# Designing a minibinder against a DUF892 family protein

The target is a DUF892 family protein from Bacteroidota.

Target sequence: MKSNILSIATLNNLLDYDARKFVITEMQLKTILPSWMLKANSSALRSVLQRYLDYVQKHVHSLDFFIEEEKIGSLSLINRVMNAFIEETETKLTSCADREVKDACLLGSVQAINHFKISMYGTAAAFARALGKEKAANIFREAESDEKQIDDRLSRLAEHEINIKAKNPILST

Starting binder sequence: MEEEERREREELLKKAEEYFEEFKKAVSKNGSSRSRRKLRMAKEALEEVKSSGTENVLAHKVLASFVKDLLKQA

Predicted complex (target, then binder):
Amino acid sequence: MKSNILSIATLNNLLDYDARKFVITEMQLKTILPSWMLKANSSALRSVLQRYLDYVQKHVHSLDFFIEEEKIGSLSLINRVMNAFIEETETKLTSCADREVKDACLLGSVQAINHFKISMYGTAAAFARALGKEKAANIFREAESDEKQIDDRLSRLAEHEINIKAKNPILST
Amino acid sequence: MEEEERREREELLKKAEEYFEEFKKAVSKNGSSRSRRKLRMAKEALEEVKSSGTENVLAHKVLASFVKDLLKQA
């Protein structure tokens, strides 16, 4: 019987497992964000999503260095956690009847993914530091910092534009 | 339509397989341990999407993009 899950026996095994999921996470986001940007009505939201896409592309590049240095030999292109975030986001967006409510929906959905990635990278940085892998720790700390900048931008935009406009929808049809 | 999504998934998988075969040829001619590792990663990703039976177009798009990017690096 083939097993797709190897035993995680060491901290190094855990970090390697997580790195395979990080690559999938970033590639999924790189692929889907352009289509979500087309669904955004607010130009400010679209600009923040473009900046996030730029960070996502940077992270894919940074993770390639980690993968090569650690000689990680496999990736999974199916990530159940990310699939669930994306499927829920798509379902909610399809249900939005108002373009400004749709913007609030999209912003909040992206922010949920963003917070997952803050946790993901912060944890990986701590693992890498404990293992004495300073290059990897720096990669993950920088990625975490990038995600926190996006979080701040999303929170400000929600508070000062997106949620305000959504509470007074322009048209019900 | 669901029919359009099914066709898109089939076309994306076909493209991914074509990119993979081109990548495999490039690696066999001028392969390194790095490129052979990436070829193995591409093969496993292709098999994962095929064996999962996923109807998720995103997974097929990611697969095709991933293998295409590896081919460009070769």

None of these binders was made or tested, so every structure and effect on binding is a prediction.

## 1. R40->M and D69->S

Binder R40, on helix 2, has no steady target contact, while D69, on helix 3, forms a salt bridge with target K30. What do R40->M and D69->S do?

Computed binding hardly changes, and the starting design remains the running best. M40 only grazes target G73, and S69 loses the bridge, which therefore seems dispensable here.

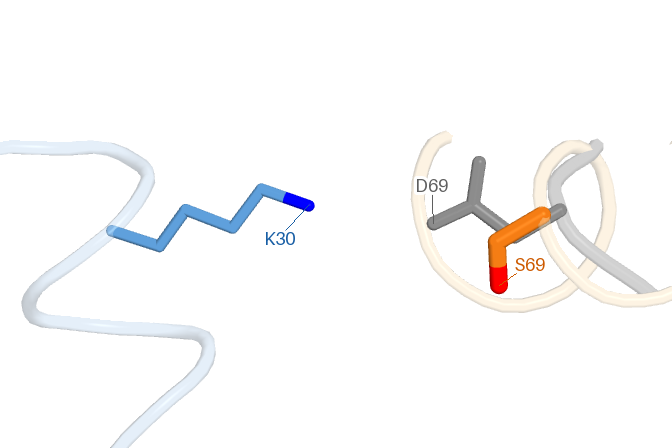
D69->S beside target K30, with the old side chain gray, the new one orange and the target blue. These views use one predicted model apiece and draw its polar contacts as dashes; the discussion ignores those that don't recur across predictions.

## 2. E44->K and N56->D

Binder E44, on helix 2, brushes target G73 and S74, and the binder's loop residue N56 brushes target N83. Do E44->K and N56->D matter?

The variant is predicted to bind about equally well and is set aside. D56 gains a hydrogen bond to target N83, while K44 stays peripheral. Surrounding water may blunt both changes.

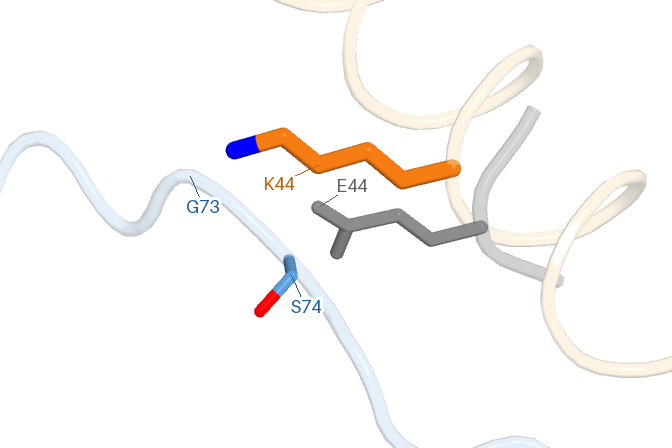
E44->K near target G73 and S74.

## 3. E48->H and F66->W

Binder E48, on helix 2, hydrogen-bonds to target S76 and the L77 backbone, while binder F66, on helix 3, rests on target L75. What follows from E48->H and F66->W?

Predicted stability stays level, and neither is kept. H48 has no steady contact, but W66 still meets target L75, suggesting that another aromatic ring can serve there.

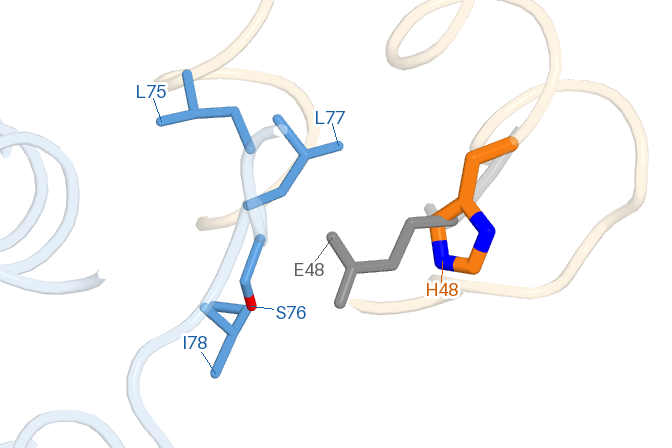
E48->H with target L75, S76, L77 and I78.

## 4. L58->R and F66->L

On binder helix 3, L58 lies against target T31 and I86, and F66 against target L75. How do L58->R and F66->L fare?

They are predicted to destabilize the complex and are dropped. No reliable binding arrangement emerges. A charge on a largely nonpolar patch could be responsible, as could the lost ring.

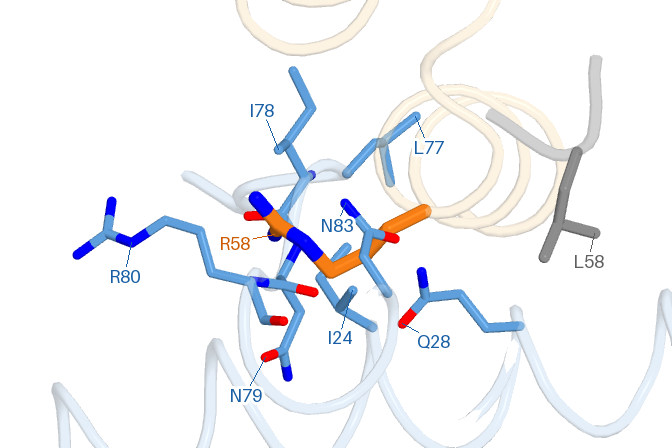
L58->R, overlaid on the earlier design's pose, with target I24, Q28, L77, I78, N79, R80 and N83.

## 5. M41->F and E44->D

On binder helix 2, M41 contacts target I67, G73 and L75, while E44 skims target G73 and S74. What happens with M41->F and E44->D?

Computed binding goes up, making this variant the running best. F41 keeps methionine's partners and adds target S74, while D44 grazes target L77. Binder R40 gains a hydrogen bond to the target's G73 backbone, though binder L63 leaves target L77. The rigid ring may fit this loop better, but neither substitution is tried alone.

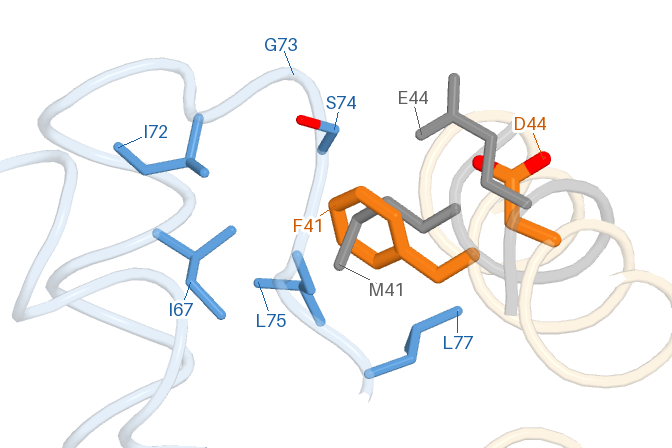
M41->F and E44->D with target I67, I72, G73, S74, L75 and L77.

## 6. E48->R and S65->R

Binder E48 now leans on target L77 and I78, and binder S65, on helix 3, scarcely reaches target M27, K30 and T31. What do E48->R and S65->R bring?

This variant is predicted to bind worse and is discarded. R48 touches target L77 and hydrogen-bonds to the L75 backbone, while R65 meets target M27. However, binder A45 loses target L77 and binder L58 loses target T31, so the long arginines may disturb neighboring packing.

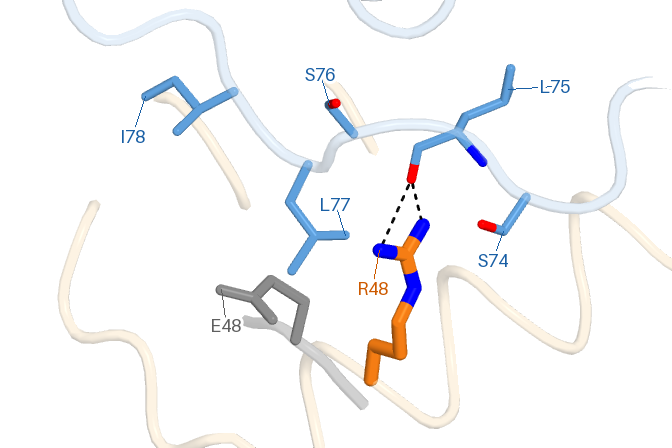
E48->R alongside target S74 through I78.

## 7. D44->G and E48->M

Binder D44 grazes target L77, and binder E48 rests on target L77 and I78. How does the complex respond to D44->G and E48->M?

Computed binding falls sharply, and the running best stands. The binder cannot be placed with confidence, so contacts offer no explanation. Glycine may loosen helix 2, though methionine could also contribute.

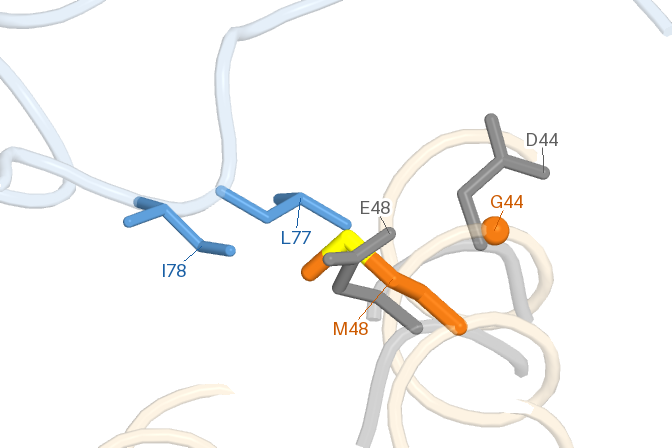
E48->M and D44->G near target L77 and I78.

## 8. F41->K and V62->L

Binder F41 covers target I67 and G73 through L75, while binder V62, on helix 3, sits among target I24, M27, Q28 and T31. What comes of F41->K and V62->L?

The pair is predicted to destabilize the complex severely and is rejected. There is no trustworthy pose to inspect. Lysine may bury a charge among nonpolar groups, leucine may crowd a site that fits valine, or both.

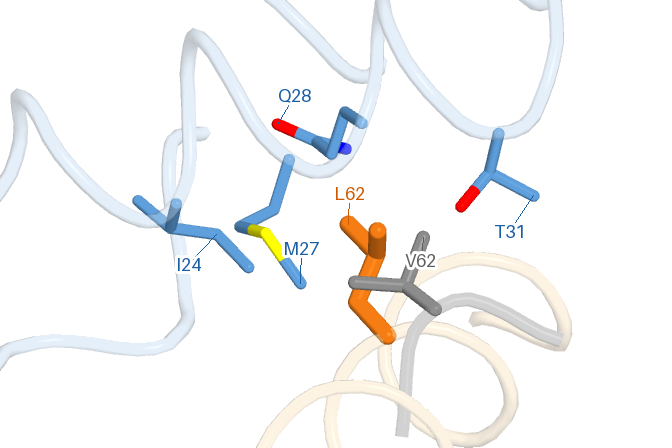
V62->L among target I24, M27, Q28 and T31.

## 9. L58->F and S65->V

Binder L58 contacts target T31, I32 and I86, whereas binder S65 only skims target M27, K30 and T31. Where do L58->F and S65->V lead?

The variant is predicted to bind better and becomes the running best. F58 retains leucine's partners and adds target Q28, and V65 settles against target M27. Fuller nonpolar coverage probably helps, although the two contributions cannot be separated.

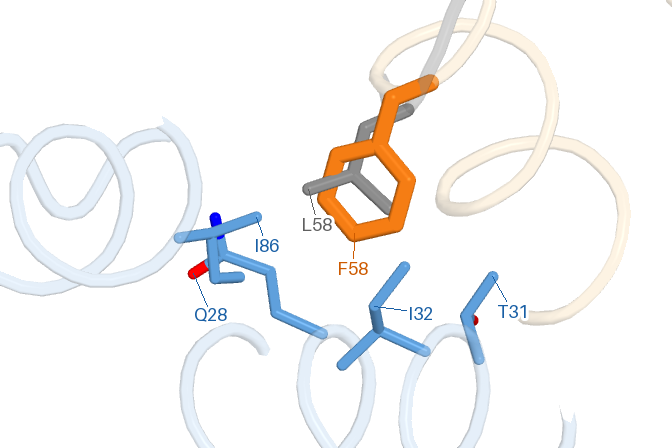
L58->F with target Q28, T31, I32 and I86.

## 10. F41->L and D44->E

Binder F41 still spans target I67 and G73 through L75, with binder D44 just reaching target L77. What is the effect of F41->L and D44->E?

Computed binding goes down, so F41 and D44 stay. E44 hydrogen-bonds to target S74, but L41 misses target I67, and binder R40 loses its bond to target G73. Leucine may be too short to span the target's helix and loop as methionine and phenylalanine do.

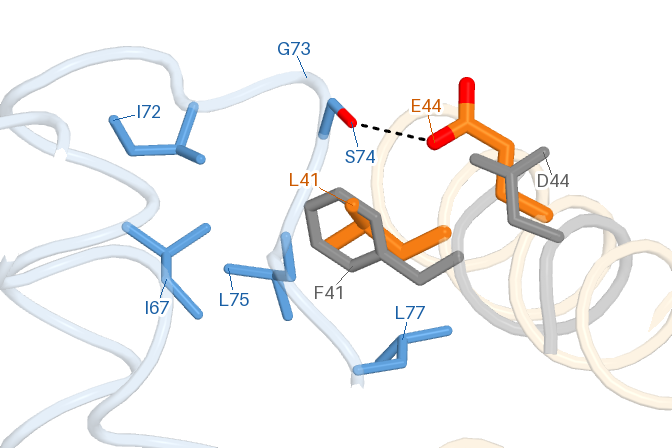
F41->L and D44->E with target I67, I72, G73, S74, L75 and L77.

## 11. R40->Y

Binder R40 donates a hydrogen bond to the backbone of target G73. What does R40->Y change?

It is predicted to destabilize the complex, and arginine is retained. Y40 merely brushes target G73, and binder F66 loses its contact with target V23. These losses apparently outweigh any relief from separating the positive charges of binder R37 and target K71.

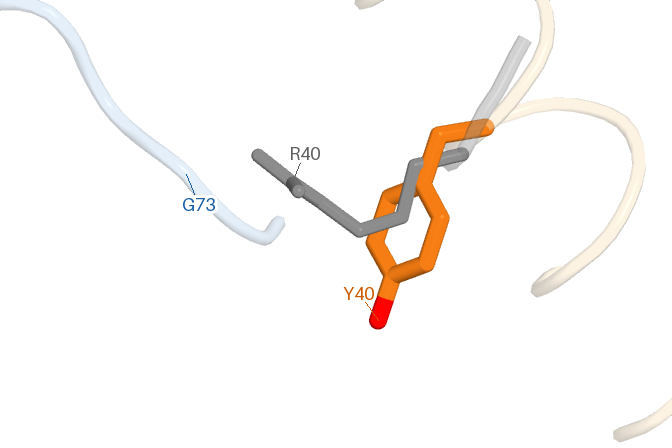
R40->Y beside target G73.

## 12. K38->H

Binder K38, on helix 2, forms a salt bridge with target D64. How does K38->H compare?

Computed binding holds steady, and the running best keeps lysine. H38 hydrogen-bonds to the same aspartate, which may make up for the bridge.

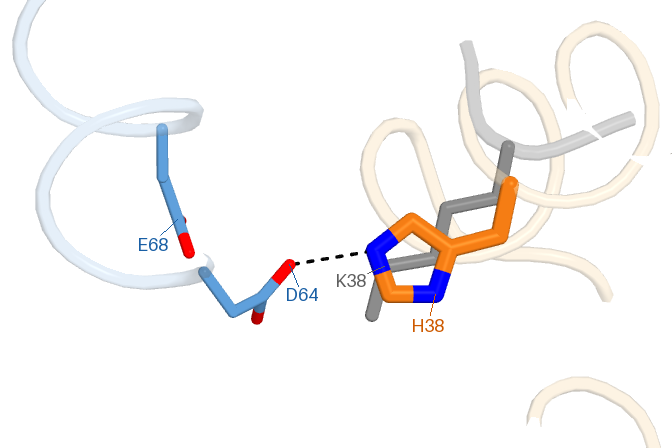
K38->H with target D64 and E68.

## 13. S33->K and Q73->R

Binder S33, on helix 2, has no lasting target contact, and binder Q73, on helix 3, lightly touches target D64. Do S33->K and Q73->R shift the balance?

Predicted binding is much the same, and neither is carried forward. K33 finds no partner, while R73 lies against target H61 and forms a salt bridge with target D64. That bridge may add little because the binder already offers this aspartate positive partners.

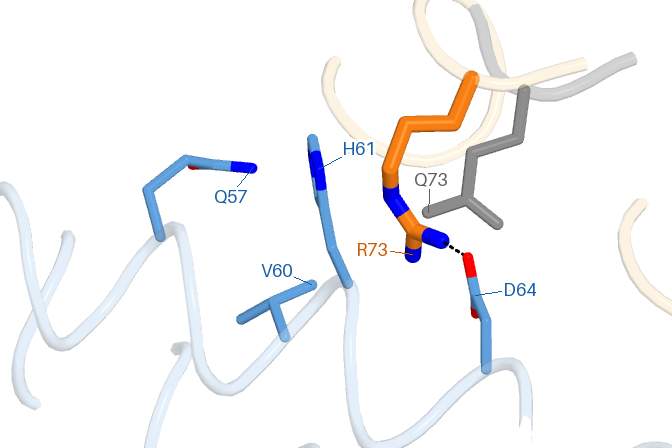
Q73->R with target Q57, V60, H61 and D64.

## 14. F23->L

Binder F23 sits on helix 1, without steady target contact. What does F23->L do?

It is predicted to stabilize the complex, giving a new running best. L23 also stays off the target, but binder V65 shifts from target M27 to K30, and binder D69 now touches target M27. The contacts do not clearly explain the gain; the binder's helices may settle together differently.

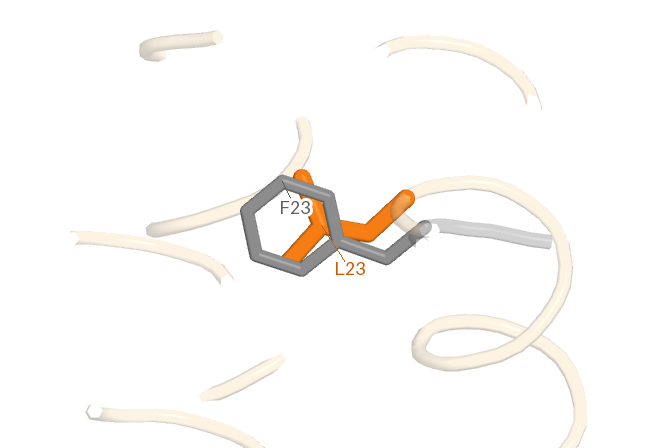
F23->L, with no target residue near enough to draw.

## 15. K61->V

Binder K61, on helix 3, makes only glancing contact with target T31. How does K61->V turn out?

The variant is predicted to bind worse, so lysine stays. V61 presses on target T31, but binder V62 loses target M27 and binder V65 loses target K30. The new contact seems to come at its neighbors' expense.

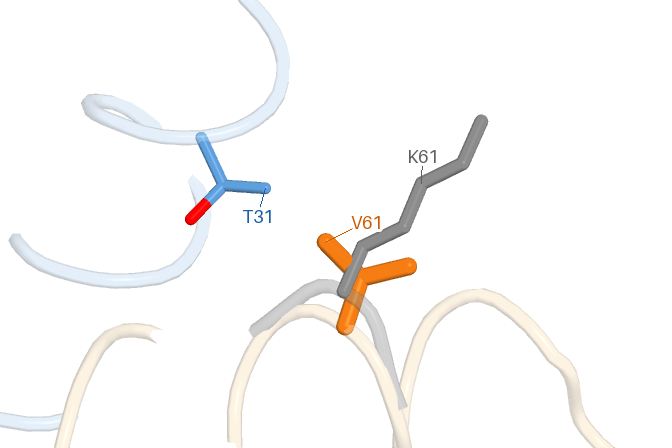
K61->V beside target T31.

## 16. F66->A and Q73->M

Binder F66 now rests on target V23 and M27, while binder Q73 grazes target V60 and D64. What results from F66->A and Q73->M?

Computed binding drops steeply, and both are discarded. No dependable pose is found. Removing the ring plausibly leaves a nonpolar gap, though an effect of M73 cannot be excluded.

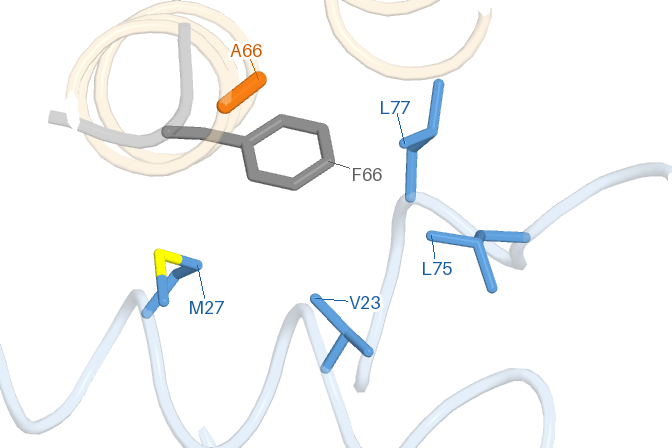
F66->A, overlaid on the earlier design's pose, with target V23, M27, L75 and L77.

## What the target wants

The best design is variant 14, carrying F23->L, M41->F, E44->D, L58->F and S65->V. It is predicted to bind far better than the start, with a confidently modelled interface.

Final binder sequence: MEEEERREREELLKKAEEYFEELKKAVSKNGSSRSRRKLRFAKDALEEVKSSGTENVFAHKVLAVFVKDLLKQA

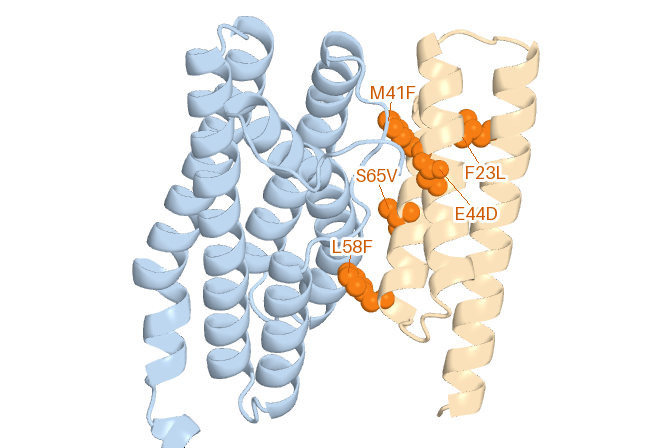
The final complex, with the target pale blue, the binder pale orange and side chains changed from the start as orange spheres.

The predictions favor a nonpolar core on binder helices 2 and 3. Aromatic rings suit position 41, against target I67, S74 and L75; position 58, against target Q28, T31, I32 and I86; and position 66, against target V23 and M27. Compact valines at binder 62 and 65 cover the target helix around T31, while binder A45 and E48 lie against target L77. Away from the interface, leucine is preferred to phenylalanine at binder 23.

Polar contacts border this core: binder R34 and K38 pair with target D64, binder R37 with target E68, and binder D69 with target K30. Variants that add or remove a salt bridge can leave computed binding unchanged, whereas binder R40 and K61 are favored over tyrosine and valine respectively.

The predictions discourage shrinking the rings at binder 41 and 66, placing positive charge at 41 or 58, enlarging 62, introducing glycine at 44, and putting arginine at 65 or either arginine or methionine at 48. Each of these cautions comes from paired substitutions, so the individual blame remains an inference.